The surface this nanobody covers on the bacterial UPF0102 protein A2W19_15135 has two parts: a stretch of strand bearing basic and aromatic side chains, and beside it a helical patch presenting a phenylalanine and a proline, with a loop histidine between them. None of these binders has been made or tested, so structures and outcomes alike are predictions.

Target sequence: MSNESSKELGESGEKCAAAFLNEKSFDILKRNFRYGRSGEIDIIAKRNNLIVFVEVKNRTSDRFGGALYSISSKKKRNLKLAAKAFLSFHPEYNRPDYTFRFDLISITDNTVEWIEDIVR

Starting nanobody, numbered sequentially along the chain: QVQLQESGGGLVQAGGSLRLSCAASGSIGTINVMGWYRQAPGKQRELVAHSYYSGSTYYADSVKGRFTISRDNAKNTVYLQMNSLKPEDTAVYYCNAKVEDDDNRAYEYWGQGTQVTVSS

A model of the two together, with the target as the first chain:
Amino acid sequence: MSNESSKELGESGEKCAAAFLNEKSFDILKRNFRYGRSGEIDIIAKRNNLIVFVEVKNRTSDRFGGALYSISSKKKRNLKLAAKAFLSFHPEYNRPDYTFRFDLISITDNTVEWIEDIVR
Amino acid sequence: QVQLQESGGGLVQAGGSLRLSCAASGSIGTINVMGWYRQAPGKQRELVAHSYYSGSTYYADSVKGRFTISRDNAKNTVYLQMNSLKPEDTAVYYCNAKVEDDDNRAYEYWGQGTQVTVSS
């Protein structure tokens, strides 16, 4: 029960984050892109020439873990690895006219917090 | 699962030509990228050329103008025409395929390699 509830909450949070991005005029390119053992991106989205690689966190009570504070150095490295893999698998987006950014969407109850540019 | 089978390697005089082939078989979805890497003794494996499903190509600077990659999507086969060969092109050449499954998991496959030896 609890393990499936955690998975269902994670999937609901990702659907919520995707809808939020659509409302912000992003087109969703991929969900749950995975490469190797540790590379994973929850949402990849595009608005004009901006492509964002999005980590989604579904939180119930964490008020001290802002997007940057709650993203470990290991997770940042894994996000960069997965983004590089995505571009190697999808060369149509691997062009100099695109701008790439890593964002966090944190969902607490019904509140969406969008933190831009969490990885440099 | 995808298996890659290279052929066409061998010994050739400098200035000569070889054509490598790589056929993909097995449980084949869309192969996003097919291409060639090479590894000379004591060196790191390096990218030689890619052919993307869209028809776009990429070449390493060291082979531009001498090598031509082509792809037959119906046969899941990639070819590397190597002209004006130099002793520096001596290496084991590996076929590579990048595939995404229906769940957006990205896989990379390698062939066994084929030896190319260019004598001066």
């Amino acid at each position: 029960m609890s393990n499936e509830s955690s998975k269902e909450l994670g999937e609901s949070g990702e659907k919520c984050a995707a809808a939020f991005l659509n409302e912000k005029s992003f087109d969703i390119l991929k969900r749950n892109f995975r490469y190797g053992r540790s590379g994973e991106i929850d949402i990849i989205a595009k608005r004009n020439n901006l492509i964002v690689f999005v980590e989604v966190k579904n939180r119930t009570s964490d008020r001290f873990g802002g997007a940057l504070y709650s993203i470990s150095s290991k997770k940042k490295r894994n996000l960069k690895l997965a983004a590089k893999a995505f571009l190697s698998f999808h060369p149509e987006y691997n062009r100099p006219d695109y701008t790439f950014r890593f964002d966090l969407i944190s969902i607490t109850d019904n509140t969406v917090e969008w933190i831009e540019d969490i990885v440099r | 699962q995808v298996q890659l089978q290279e052929s066409g390697g061998g010994l050739v005089q400098a200035g000569g030509s070889l054509r490598l082939s790589c056929a993909a078989s097995g449980s084949i979805g869309t192969i996003n990228v097919m291409g060639w890497y090479r590894q000379a003794p004591g060196k790191q494996r390096e990218l030689v050329a890619h052919s993307y499903y869209s028809g776009s190509t990429y070449y390493a600077d060291s082979v531009k103008g001498r090598f031509t990659i082509s792809r037959d999507n119906a046969k899941n086969t990639v070819y590397l025409q190597m002209n004006s060969l130099k002793p520096e092109d001596t290496a084991v050449y590996y076929c590579n395929a990048k595939v995404e499954d229906d769940d957006n998991r990205a896989y990379e496959y390698w062939g066994q390699g084929t030896q190319v030896t260019v004598s001066s």

At the start, CDR3 makes most of the contacts. Its E100 forms a salt bridge with target K30, rests against F33 and hydrogen bonds to H90. Binder N104 and A106 pair backbones with target R34, and R105 lies against that arginine despite their shared charge. Binder A106 also nestles among target F33, Y35 and F89, while K98 leans on target S88 and F89, and E108 hydrogen bonds to target Y35. From CDR1, N32 hydrogen bonds to the backbone of target F89, and from CDR2, Y52 covers target P91.

Following Y52->L/E100->Y, the complex is predicted to be more stable, and this mutant becomes the parent sequence. L52 still covers target P91. Y100 gives up the salt bridge but lies against target K30, F33, F89 and H90, keeping the hydrogen bond to H90. Binder V33 now reaches target F89, while N104 loses its packing against target K30 and its bonds to the R31 and R34 backbone. A ring with a polar tip plausibly suits this largely aromatic site, though this mutant cannot apportion credit between the two mutations.

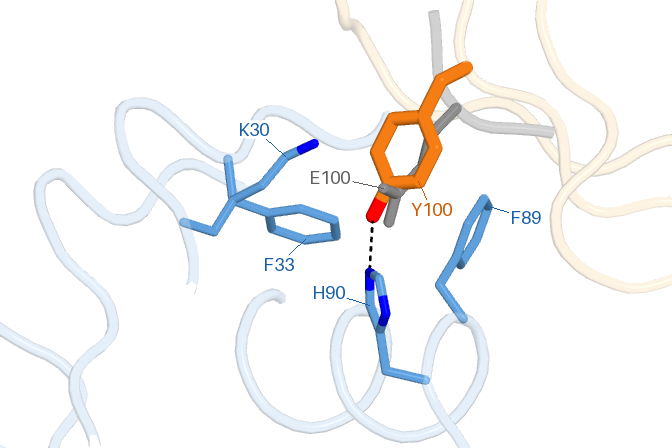
E100->Y with target K30, F33, F89 and H90, the old side chain in gray, the new in orange and target residues in blue. Throughout, dashed lines are the polar contacts of just the one model drawn; only those that persist from model to model count as bonds in the text.

Relative to the parent sequence, N32->D/V99->F seems to strongly disfavor complex formation, and no reliable bound arrangement is predicted. Binder N32 hydrogen bonds to the backbone of target F89, and aspartate could not replace it as a donor. V99 in CDR3 only grazes F89, but a bulky ring there might distort the loop. Either could be responsible.

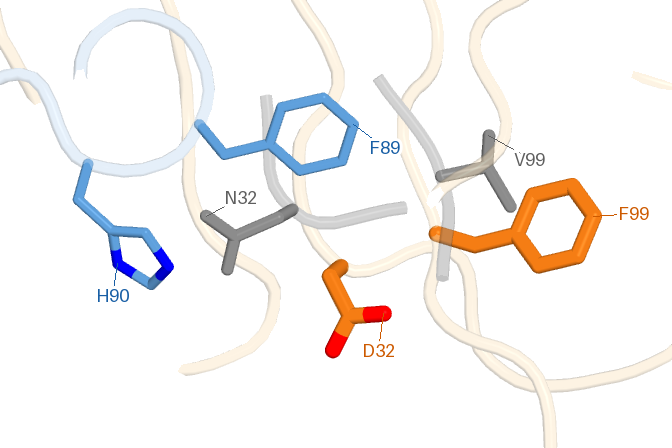
N32->D/V99->F with target F89 and H90.

The E108->Y mutant shows much poorer predicted binding and cannot be placed on the target with confidence. In the parent, the glutamate both touches target Y35 and hydrogen bonds to it. A carboxylate is a good acceptor for a phenolic hydroxyl, and a second tyrosine probably cannot reproduce that geometry.

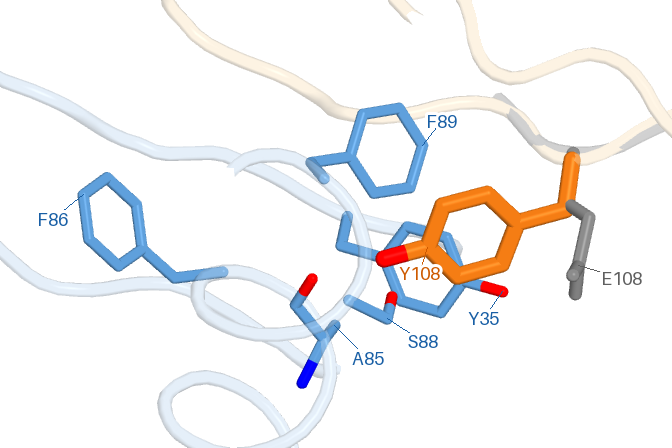
E108->Y overlaid on the parent's pose, with target Y35, A85, F86, S88 and F89.

If N104->F is introduced, binding is expected to weaken sharply, leaving no well-defined complex. The parent's asparagine hydrogen bonds to target K30. Phenylalanine offers that lysine no such bond, and it may be too large so close to the strand.

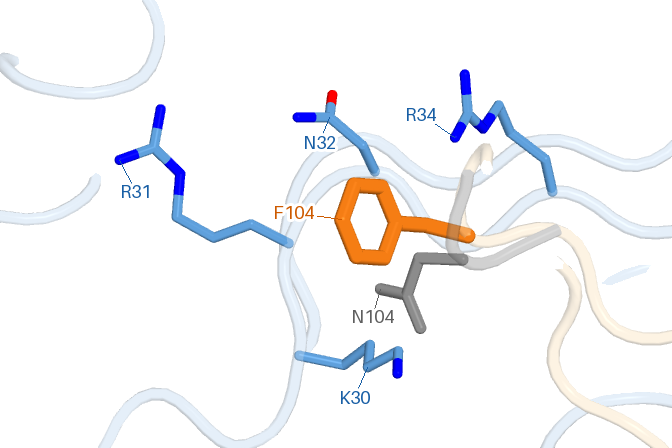
N104->F overlaid on the parent's pose, with target K30, R31, N32 and R34.

Given V99->K, the nanobody is predicted to bind far worse, with its placement uncertain. The valine's glancing contact with target F89 does not explain so large a loss. Both mutants that replace it fare badly, so it may help hold CDR3 in shape.

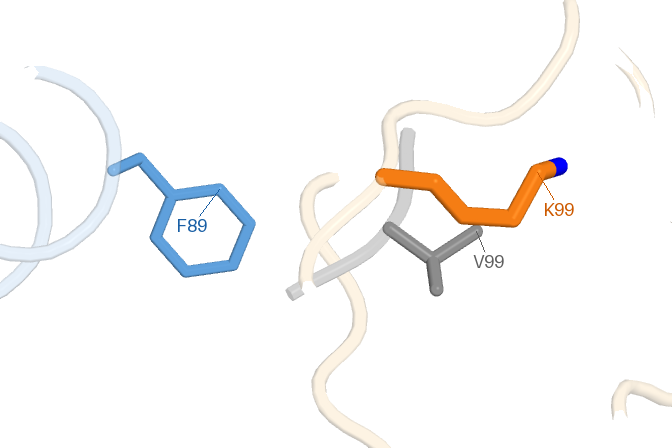
V99->K with target F89.

Following L52->Q/Y100->F, the modelled complex is far less stable and has no dependable geometry. Glutamine puts a polar amide where leucine meets the nonpolar ring of target P91. Phenylalanine keeps the ring at binder position 100 but lacks a hydroxyl to bond with target H90. Both are plausible costs, and they cannot be separated here.

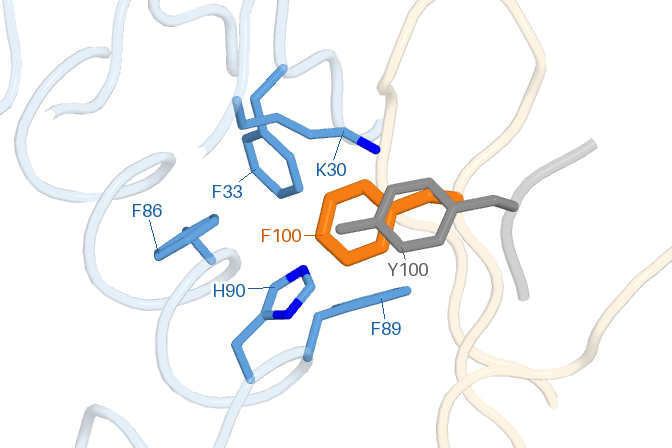
Y100->F overlaid on the parent's pose, with target K30, F33, F86, F89 and H90.

Compared with the parent sequence, Y100->K/R105->Y seems to heavily disfavor the complex, and the prediction settles on no convincing pose. Lysine removes the ring from the aromatic site and would bring a positive charge near target K30. Tyrosine removes the like-charge pairing with target R34, but it replaces an arginine that lies along R34 and hydrogen bonds to the backbone of target G36. Any electrostatic relief appears to be outweighed.

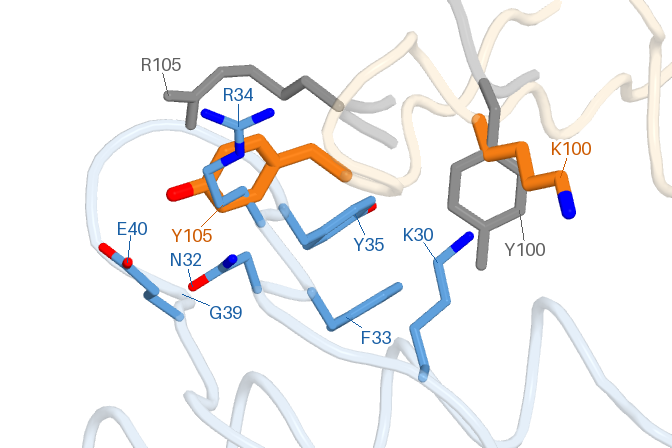
Y100->K/R105->Y overlaid on the parent's pose, with target K30, N32, F33, R34, Y35, G39 and E40.

The Y107->W mutant shows better predicted binding and becomes the parent sequence. The CDR3 tyrosine only brushes target Y35 and F89, whereas tryptophan settles against G36 and R37 in the target loop beyond the strand. Glycine leaves its backbone accessible and arginine offers a long side chain to lie along, so the broad indole probably gains useful packing there.

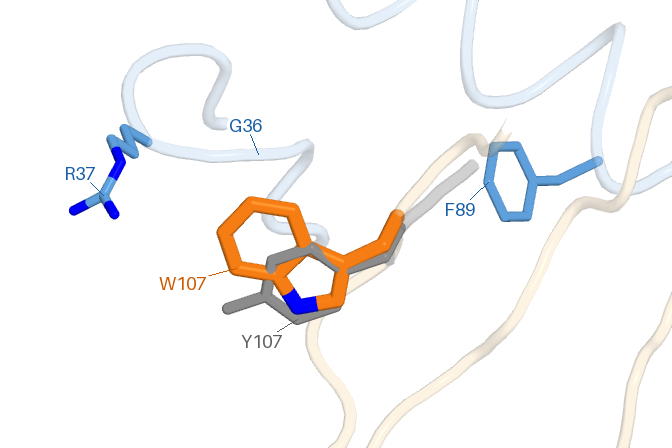
Y107->W with target G36, R37 and F89.

If Y100->F/E108->S is introduced, binding is expected to weaken greatly. The nanobody adopts a different pose, with F100 against target I115, D117, I118 and R120. Binder S108 pairs backbones with target G66 and A67, touches Y69 and hydrogen bonds to E113. The mutations remove the groups that bond to target H90 and Y35, so the shift likely reflects a loss of anchoring at the original site.

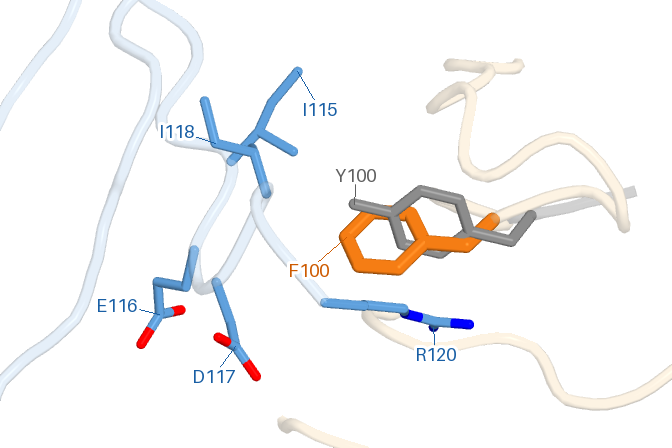
Y100->F with the parent overlaid on the new pose, beside target I115, E116, D117, I118 and R120.

Given the reversion Y100->E, the nanobody is predicted to bind worse. The salt bridge to target K30 returns, as do the original contacts of binder N104 in place of its hydrogen bond to K30. However, position 100 no longer reaches target F89, and binder R105 and A106 lose their bonds to the target G36 backbone. This mutant isolates position 100 and suggests that filling the aromatic site is worth more than pairing the charge.

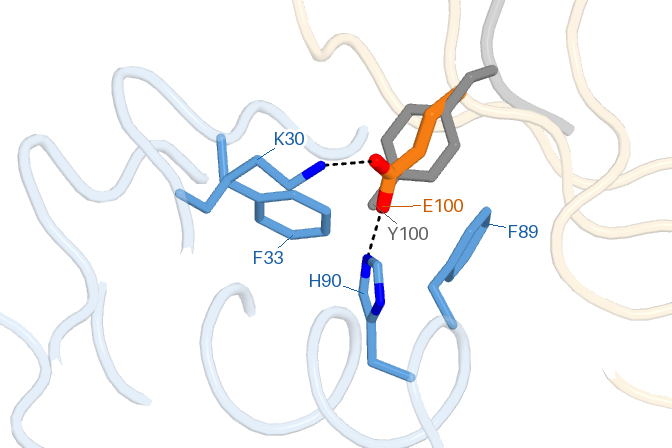
Y100->E with target K30, F33, F89 and H90.

Following L52->V/R105->F, the computed complex is much less stable, with no trustworthy pose. The shorter valine may fall short of target P91, and a phenylalanine side chain cannot hydrogen bond to target G36. Which matters more is unresolved.

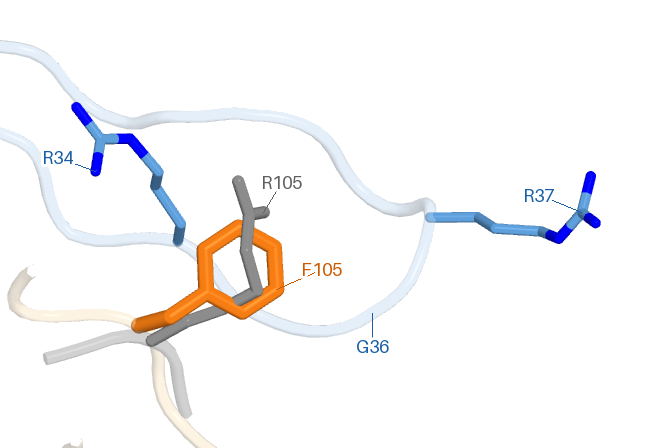
R105->F with target R34, G36 and R37.

Relative to the parent sequence, R105->L alone is predicted to strongly disfavor complex formation. Leucine still lies against target R34, but the bond to the G36 backbone disappears, and binder Y100 loses its packing against target H90. Two neighboring arginines look like something to fix, yet the binder arginine's reach and hydrogen bonding apparently outweigh the repulsion.

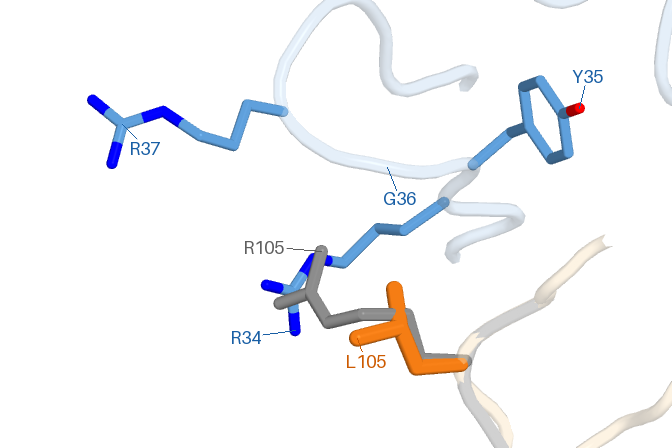
R105->L with target R34, Y35, G36 and R37.

The W107->F mutant shows poorer predicted binding. Phenylalanine lets go of target G36 and R37 and merely skims F89, much as tyrosine does. Aromatic character alone therefore seems insufficient, and the larger indole is probably needed to reach the loop.

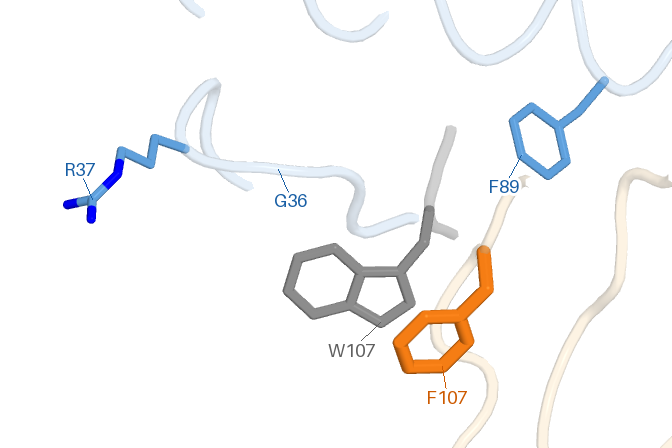
W107->F with target G36, R37 and F89.

If K98->Y/W107->E is introduced, binding is expected to weaken severely, and no clear docking emerges. A rigid ring may not fit where the flexible lysine lies across target S88 and F89. Glutamate could in principle pair with target R37, but it sacrifices the indole's packing on the loop. Either change may contribute.

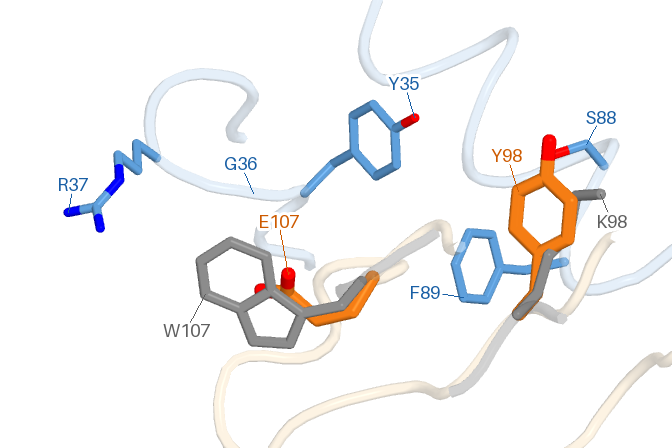
K98->Y/W107->E overlaid on the parent's pose, with target Y35, G36, R37, S88 and F89.

Given Y53->R, the nanobody is predicted to bind better, and this mutant becomes the parent sequence. Neither side chain at this CDR2 position makes a persistent contact with the target, so the contacts do not explain the gain.

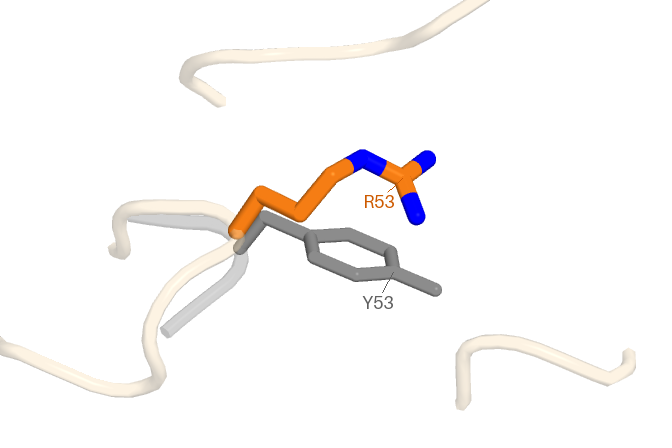
Y53->R, with no target residue near enough to be drawn.

Following Y100->E in this new parent, the modelled complex is far less stable. Glutamate again forms the salt bridge with target K30 and bonds to H90, and binder N104 again reverts to its original contacts. This time position 100 loses its packing against target F33 and H90 as well as F89, which may explain the larger penalty.

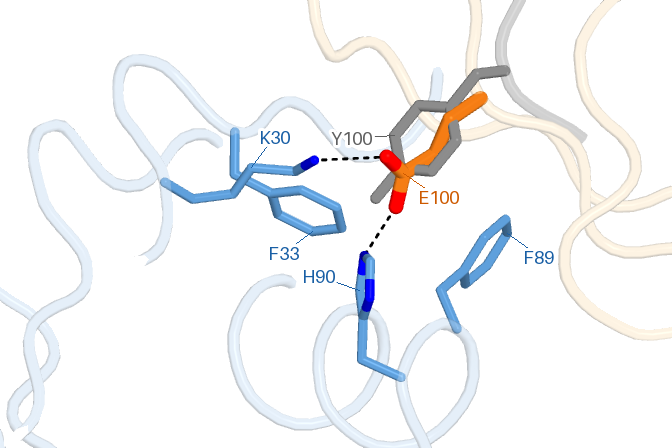
Y100->E with target K30, F33, F89 and H90.

The best design carries Y52->L/Y53->R/E100->Y/Y107->W. It is predicted to bind far better than the starting nanobody, through a confidently modelled interface.

Final sequence: QVQLQESGGGLVQAGGSLRLSCAASGSIGTINVMGWYRQAPGKQRELVAHSLRSGSTYYADSVKGRFTISRDNAKNTVYLQMNSLKPEDTAVYYCNAKVYDDDNRAWEYWGQGTQVTVSS

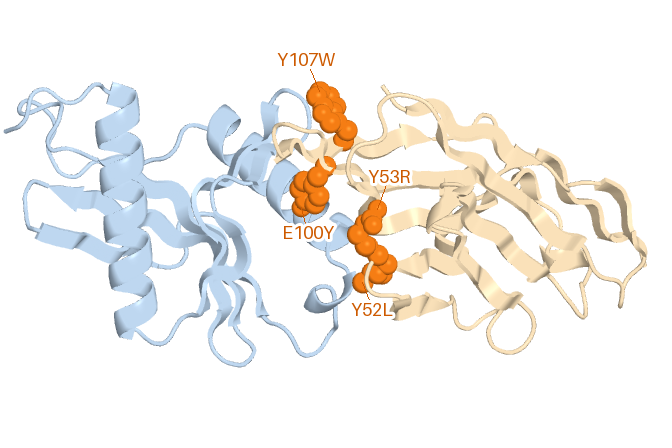
The whole final complex, with the target in pale blue, the binder in pale orange and side chains that differ from the start as orange spheres.

Against this target, the predictions favor a CDR3 that pairs its backbone with target R34 and G36 through the small A106 and carries two well-placed aromatics. Tyrosine at 100 fills the site formed by target K30, F33, F89 and H90 while keeping a hydrogen bond, and tryptophan at 107 reaches target G36 and R37. Around them, the predictions favor keeping the binder's polar N104, R105 and E108, which bond to target K30, G36 and Y35 respectively. On the helical patch, binder N32, K98 and a hydrophobic residue at 52 appear worth keeping, though none is tested alone. Binder V99 and R53 are favored for reasons the contacts do not reveal. The changes to avoid are trading the ring at 100 for a salt bridge, shrinking the ring at 107, and replacing the hydrogen-bonding side chains with hydrophobic or aromatic ones, even where that removes an apparent charge clash.